A binder for this site on the DUF6265 domain-containing protein from Chitinophagaceae faced a problem of mixed chemistry. Aromatic rings and a proline-rich loop lay among serines, glutamines and aspartates, so covering the greasy surface risked stripping water from polar groups that would then need new partners.

The target sequence: MRYSVLLLPLLVAACTEPPRKHFPQIEKLAWLEGRWQVISVPPSGTLPPDTTIESWTRENDSVLVATSWKYTGADSSFSERMRLEEHGGHLEFAATVPGQNEGKAVVFPGSDSGGITTFINDRHDFPQRIRYTPAGADAAVAEIAGHTDQGYQRFTFRMKRLR

The starting design, a 69-residue minibinder: MPIDRAGLRAALAEFIARVRRDPEFGSRESTRREAEELLRRFGLPIRIPEGMRMALAYYLDFILQRIAQ

The predicted pose of the binder on its target:
Amino acid sequence: MRYSVLLLPLLVAACTEPPRKHFPQIEKLAWLEGRWQVISVPPSGTLPPDTTIESWTRENDSVLVATSWKYTGADSSFSERMRLEEHGGHLEFAATVPGQNEGKAVVFPGSDSGGITTFINDRHDFPQRIRYTPAGADAAVAEIAGHTDQGYQRFTFRMKRLR
Amino acid sequence: MPIDRAGLRAALAEFIARVRRDPEFGSRESTRREAEELLRRFGLPIRIPEGMRMALAYYLDFILQRIAQ
Repeated sequence: MRYSVLLLPLLVAACTEPPRKHFPQIEKLAWLEGRWQVISVPPSGTLPPDTTIESWTRENDSVLVATSWKYTGADSSFSERMRLEEHGGHLEFAATVPGQNEGKAVVFPGSDSGGITTFINDRHDFPQRIRYTPAGADAAVAEIAGHTDQGYQRFTFRMKRLR
Repeated sequence: MPIDRAGLRAALAEFIARVRRDPEFGSRESTRREAEELLRRFGLPIRIPEGMRMALAYYLDFILQRIAQ
């Protein structure tokens, strides 16, 4: 009869030894972890703001994942799923929206300019550009942008960290 | 054919309000296509990108403001 208790602690300790960090690009965005209230910046009209809850969690050392839910008062609806992944030293943002792109993710490779990462897919219908910018420990700005029939559009969303 | 500006403003404003008060409606992909059809009914063949769903009310309000005096 094996004494798996004695062998199990030793095996667990060996299996839990942390690997070397090999994902410096994902760590640039690790501040996204947590729950965020996402509020649209008021347009030039008189629309009341609406609220989205965006929840980022770390799936593993190289991957952050999120879900987004839109709220109006007590009503809610699932909006999208997001994934940030570092592979081969490069970041990718992927968004999956029910009923879009036949359920397939749209991928936006990361591009660095001036110390800021922008996620770009010039072949996507809209947006072609996505950016998350920290504004202190508990605040950030999300931005989507791209070309449309009505000219270039840029939409910003204020993010406030929830507990 | 002249655009019924008053009718368009009223219909579009109501559509935007529906998108904002009802997250389920605002989150459907088909809602984007309904918005395009509404605009087309008033003679504005404006294409709304599939990915505009995140900012649909925002973009429709942009359009509404441009047809305002």

All structures and outcomes here were computed, not measured. A script chose the swaps, and each mutant was compared with the working design, meaning the best one so far. Residues belong to the binder unless identified as the target's.

## Mutant 1: Tyr59Lys

Tyr59Lys was expected to weaken binding greatly and was discarded. In helix 4, the tyrosine had hydrogen-bonded to target Thr148 and rested against target Gln150, Gln153 and Phe155. With lysine, the binder could not be placed reliably. A flexible, charged chain was presumably a poor substitute for a ring there.

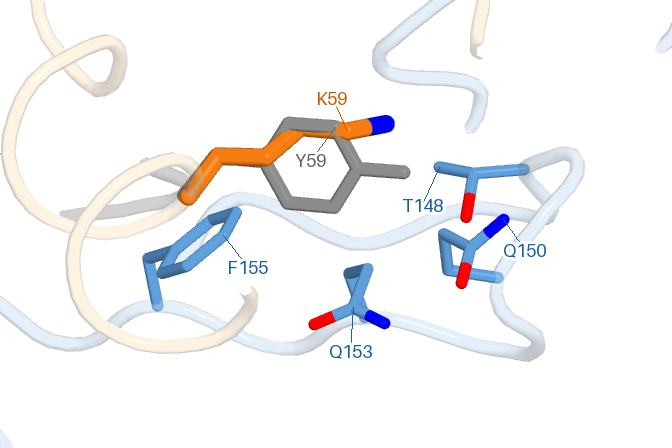
Tyr59Lys overlaid on the earlier pose, with the old side chain gray, the new one orange, and target Thr148, Gln150, Gln153 and Phe155 blue. Each close-up shows one of several predicted models, with close polar atoms joined by dashes; the text follows the consensus of the predictions, so the two can differ.

## Mutant 2: Gly51Gln

For Gly51Gln, the predicted direction of binding was sharply downward, so glycine stayed. This loop residue had only grazed target Gln100, Phe126 and Pro127. Glutamine leaned on that proline, but neighboring Glu50 lost its backbone hydrogen bonds to target Gln100 and Asp125. Making room for a side chain probably displaced the loop.

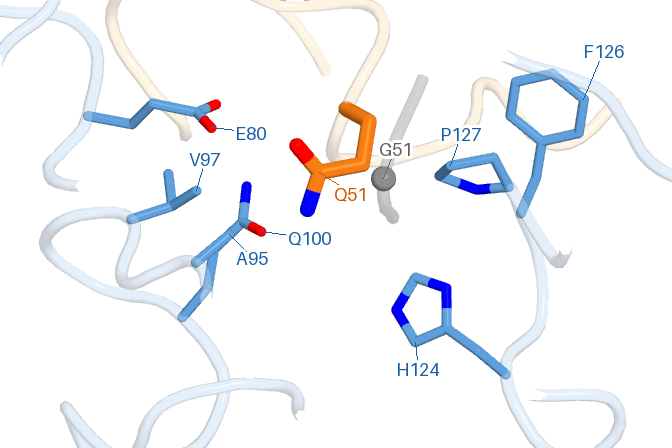
Gly51Gln near target Gln100, Phe126 and Pro127.

## Mutant 3: Glu29Arg and Tyr59Phe

With Glu29Arg and Tyr59Phe, modelled recognition of the target roughly equalled that of the working design, and neither was kept. Position 29, in helix 3, moved its hydrogen bond from target Gln100 to the backbone of target Gly99. Phe59 still touched target Gln150 and Gln153 but lost target Thr148 and Phe155, suggesting that the tyrosine hydroxyl was dispensable.

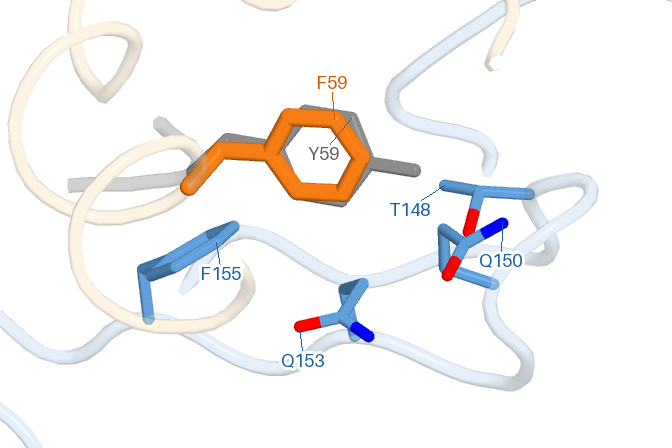
Tyr59Phe with target Thr148, Gln150, Gln153 and Phe155.

## Mutant 4: Arg21Thr and Ser27Gln

Versus the working design, the Arg21Thr and Ser27Gln mutant was predicted to be the stronger binder, and both swaps were carried forward. In helix 2, Gln27 preserved serine's hydrogen bond to target Ser77, added bonds to target Ser79 and the Phe78 backbone, and reached target Lys70. Position 21 only skimmed target Thr72 before and after. Glutamine's longer reach was a plausible explanation, although neither swap was tested alone.

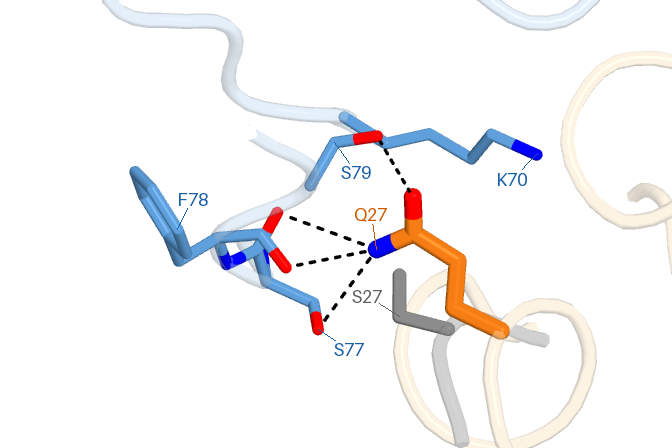
Ser27Gln beside target Lys70, Ser77, Phe78 and Ser79.

## Mutant 5: Arg53Lys and Phe62Leu

Arg53Lys with Phe62Leu was expected to leave binding about as it was, and the pair was set aside. In the loop, Lys53 stayed against target Val97 but gave up target Gln100 and a hydrogen bond to the target's Ser79 backbone. In helix 4, leucine touched target Gln153 as phenylalanine had. Preserving charge and hydrophobic bulk apparently sufficed.

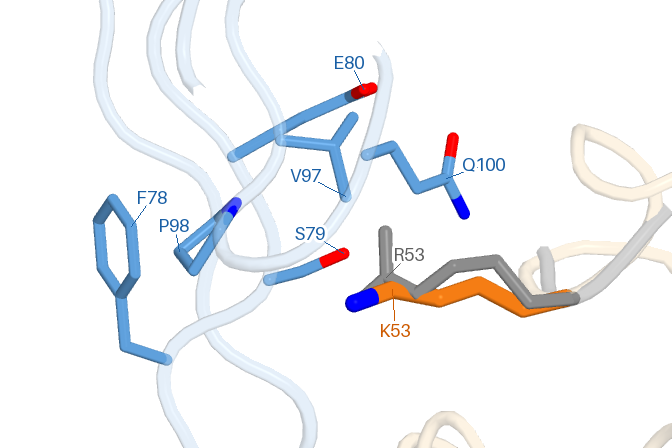
Arg53Lys near target Ser79, Val97 and Gln100.

## Mutant 6: Ala55Met

Ala55Met moved predicted binding upward and joined the working design. The loop alanine had scarcely reached target Phe155 and Phe157, whereas methionine lay against both and against target Ile144. The longer nonpolar chain probably filled spare room over these strand residues, outweighing the loss of Glu50's backbone hydrogen bond to target Gln100.

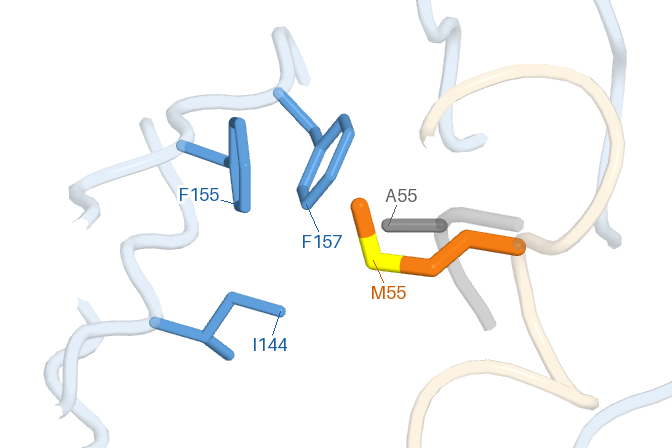
Ala55Met with target Ile144, Phe155 and Phe157.

## Mutant 7: Ile46Val and Tyr59Asp

With Ile46Val and Tyr59Asp, computed recognition was far poorer than in the working design, and both were dropped. Loop residue Ile46 had touched target Gln150, and Tyr59 target Phe155, but the mutant gave no trustworthy bound structure. A carboxylate beside a nonpolar ring was a likely liability, though valine's share remained unknown.

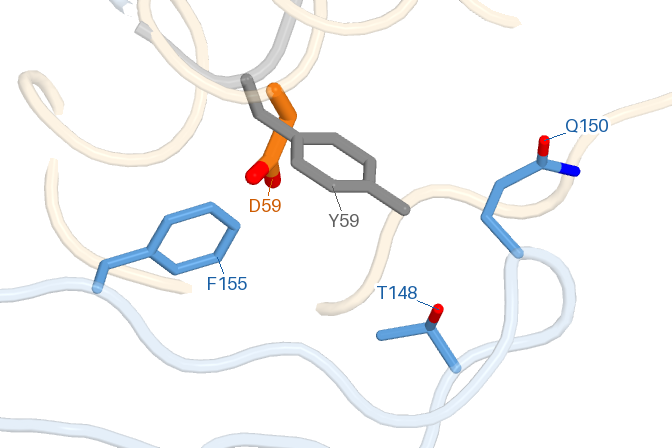
Tyr59Asp overlaid on the earlier pose, with target Thr148, Gln150 and Phe155.

## Mutant 8: Arg66Ser

The Arg66Ser mutant was predicted to bind about as well as the working design, which kept its arginine. Either side chain at this helix 4 position only brushed target Gln150, so there was seemingly little to lose at this stage.

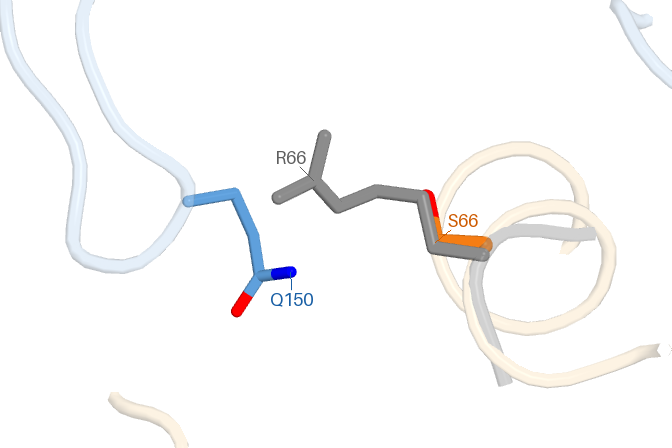
Arg66Ser beside target Gln150.

## Mutant 9: Glu24Gln and Gln65Glu

Glu24Gln with Gln65Glu was expected to improve binding, and both were adopted. Position 24, in helix 2, lost its faint contact with target Ser77, while position 65, in helix 4, shifted from target Pro43 to Ser44. Glu50 regained its backbone bond to target Gln100 and Phe62 met target Gln150, but Pro23 withdrew from target Lys70, Asp75 and Ser76. These mixed changes did not clearly explain the gain.

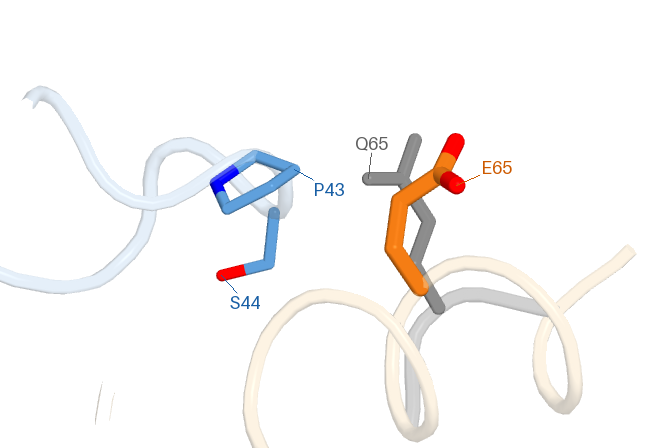
Gln65Glu next to target Pro43 and Ser44.

## Mutant 10: Arg20Gln and Met55Ile

For Arg20Gln with Met55Ile, predicted binding showed no clear movement, and neither was retained. In helix 1, Gln20 lost arginine's salt bridge to target Asp50 and its contact with target Leu47, but kept hydrogen bonds to target Pro48 and Thr72. Ile55 touched target Phe155 as well as Phe157, methionine's remaining partner, suggesting that another sizeable nonpolar residue could serve.

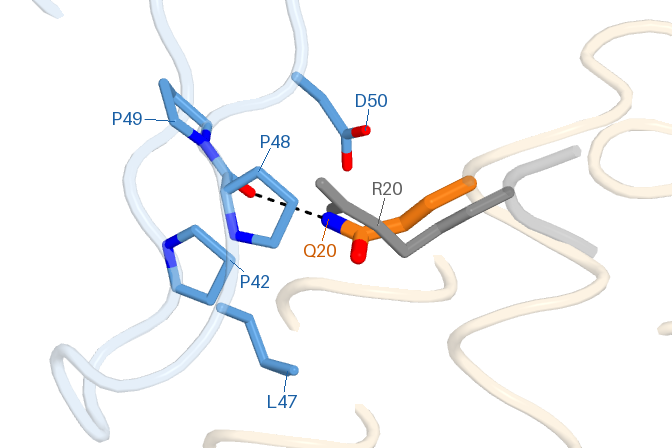
Arg20Gln with target Leu47, Pro48 and Asp50.

## Mutant 11: Pro49Ala and Tyr59Arg

In the Pro49Ala and Tyr59Arg mutant, modelled recognition was much poorer, and the working design stood. Loop position 49 slid from target Phe126 to Asp125, and position 59 from target Phe155 to Gln150. Target Asp125 also lost its salt bridge with Arg47 and came close to the like-charged Glu50. Either the missing ring or the rearranged loop could have been costly.

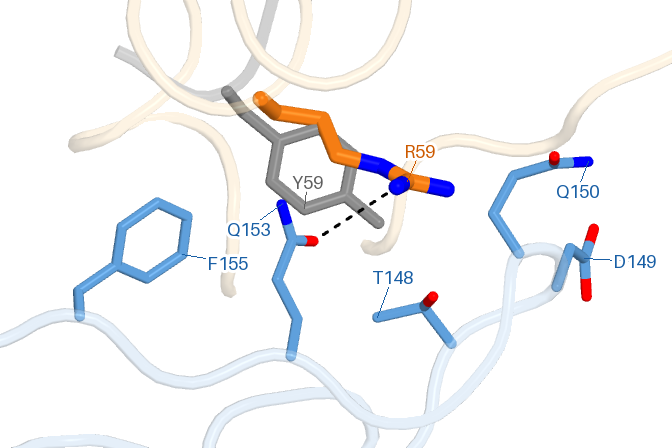
Tyr59Arg among target Thr148, Gln150, Gln153 and Phe155.

## Mutant 12: Tyr59Gln and Arg66Tyr

Against the working design, the Tyr59Gln and Arg66Tyr mutant was computed to be much the weaker binder and was rejected. Gln59 hydrogen-bonded to target Gln153 instead of covering target Phe155. Arg66 had by now formed hydrogen bonds to target Gln150, whereas Tyr66 found no lasting partner. The new polar contact apparently could not repay these losses.

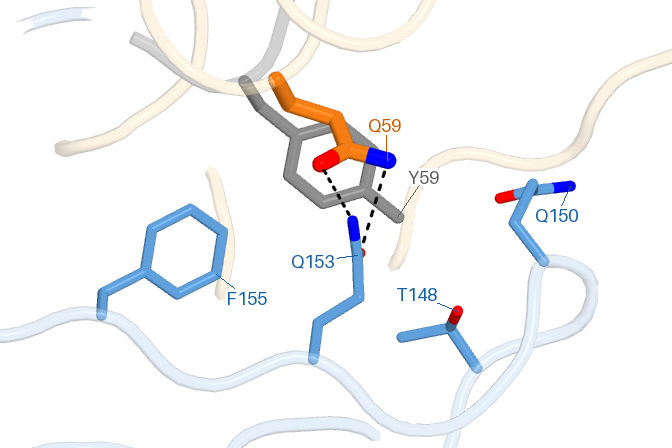
Tyr59Gln with target Thr148, Gln150, Gln153 and Phe155.

## Mutant 13: Pro49Ile and Asp61His

Pro49Ile with Asp61His was expected to weaken binding severely, and neither was kept. In helix 4, Asp61 had nestled against target Pro42, Pro43 and Leu47 and hydrogen-bonded to target Ser44; histidine hardly met that loop. Ile49 added target Asp125 and Thr148 to proline's contact with target Phe126. Yet, as with Ala49, Arg47 lost its salt bridge and Glu50 approached target Asp125, hinting that proline's rigidity kept these charges suitably placed.

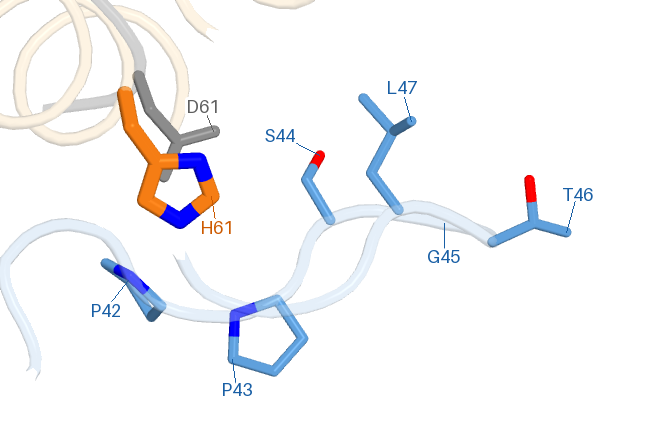
Asp61His beside the target loop from Pro42 to Leu47.

## Mutant 14: Met52Ile

Met52Ile sent predicted binding downward, so methionine stayed. Both residues at this loop position lay against target Phe126 and Phe155, so the contacts did not explain the decline. Branched isoleucine may have fitted the rings less comfortably than flexible methionine.

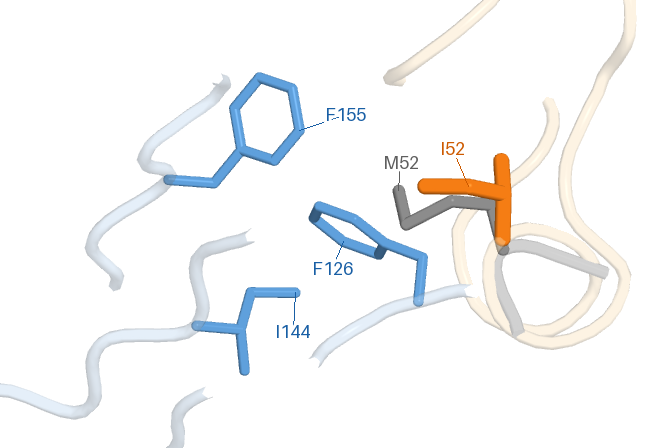
Met52Ile with target Phe126, Ile144 and Phe155.

## Mutant 15: Asp61Tyr and Glu65Gly

With Asp61Tyr and Glu65Gly, predicted recognition fell far below that of the working design, and both were discarded. Tyr61 rested on target Thr46 and Leu47 without aspartate's hydrogen bonds to target Ser44, and Gly65 lost contact with that serine too. Tyr59 and Phe62 also left target Phe155. Lost anchoring and glycine's tendency to loosen helices could each have contributed.

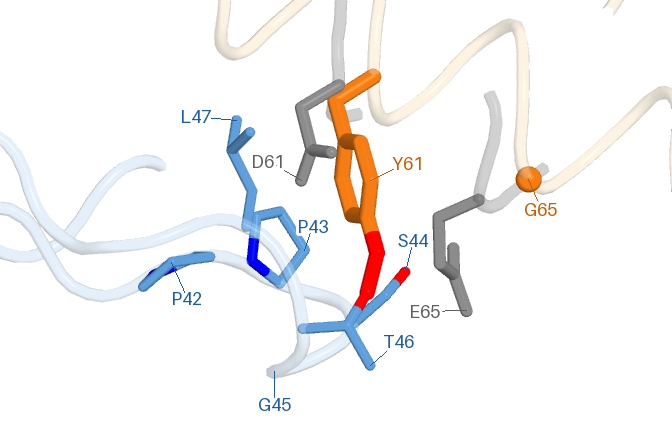
Asp61Tyr and Glu65Gly along target residues Pro42 to Leu47.

## Mutant 16: Arg53Phe and Phe62Val

Relative to the working design, the Arg53Phe and Phe62Val mutant was modelled as the weaker binder and was dropped. Position 53 traded a hydrogen bond to the target's Pro98 backbone for contact with target Val97 and Gln100. Position 62 left target Gln150, Gln153 and Phe155 for target Pro43. Valine may have been too short where leucine had served, but the swaps were not separated.

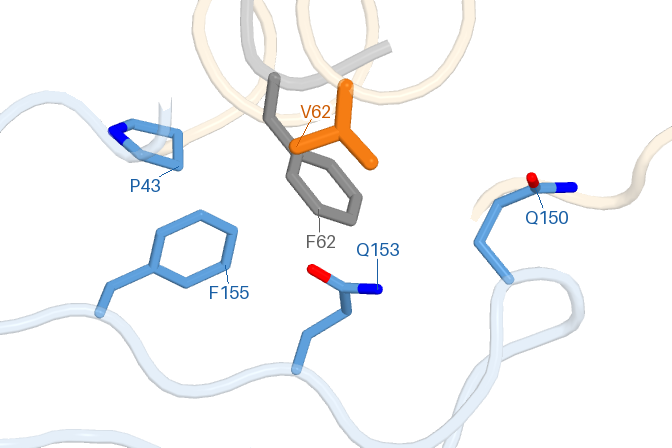
Phe62Val with target Pro43, Gln150, Gln153 and Phe155.

## Mutant 17: Pro23Asp and Tyr58Arg

Pro23Asp with Tyr58Arg was expected to weaken binding greatly, and the pair was rejected. In helix 2, Pro23 had rested on target Thr72; aspartate hydrogen-bonded to target Thr72 and Ser77 and touched target Lys70. In helix 4, Tyr58 had spanned target Ser40 through Pro43, Phe155 and Phe157. Arginine kept only target Phe155 and bonded to the target's Thr156 backbone. Losing the ring's broad packing probably outweighed the new hydrogen bonds, though removing the proline may also have mattered.

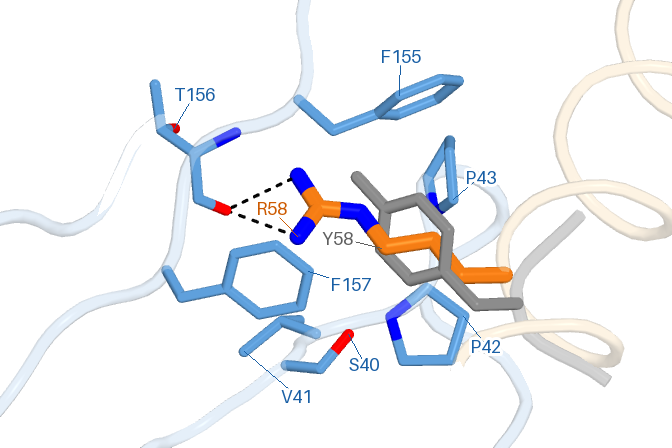
Tyr58Arg with target Ser40 through Pro43 and Phe155 through Phe157.

## The final design and the target's preferences

The best design overall was mutant 9, carrying Arg21Thr, Glu24Gln, Ser27Gln, Ala55Met and Gln65Glu. It was predicted to bind far better than the starting design, with a confidently modelled interface.

Its sequence: MPIDRAGLRAALAEFIARVRTDPQFGQRESTRREAEELLRRFGLPIRIPEGMRMMLAYYLDFILERIAQ

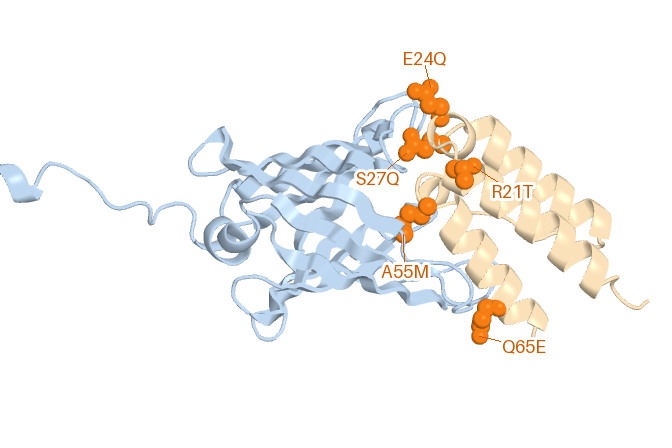
The final complex, with the target pale blue, the binder pale orange, and side chains that differ from the start as orange spheres.

The predictions favored a nonpolar center over target Phe126, Phe155 and Phe157. That meant aromatic rings at binder positions 58 and 59, methionine at 52, a sizeable hydrophobic residue such as methionine or isoleucine at 55, and phenylalanine or leucine at 62.

Around that center, they favored polar partners: Gln27 for the target strand bearing Ser77, and Asp61 and Glu65 beside target Ser44. Pro49 and Gly51 appeared to shape the loop that presented Arg47 and the Glu50 backbone to target Asp125. Arg20 paired with target Asp50, though glutamine seemed tolerable there.

The predictions disfavored replacing the rings at 58 or 59 with charged or amide side chains, adding bulk at 51, branching at 52, and rings at 61. Preferences drawn from paired swaps remained the least certain, but mutants that gained hydrogen bonds while giving up those central rings fared poorly.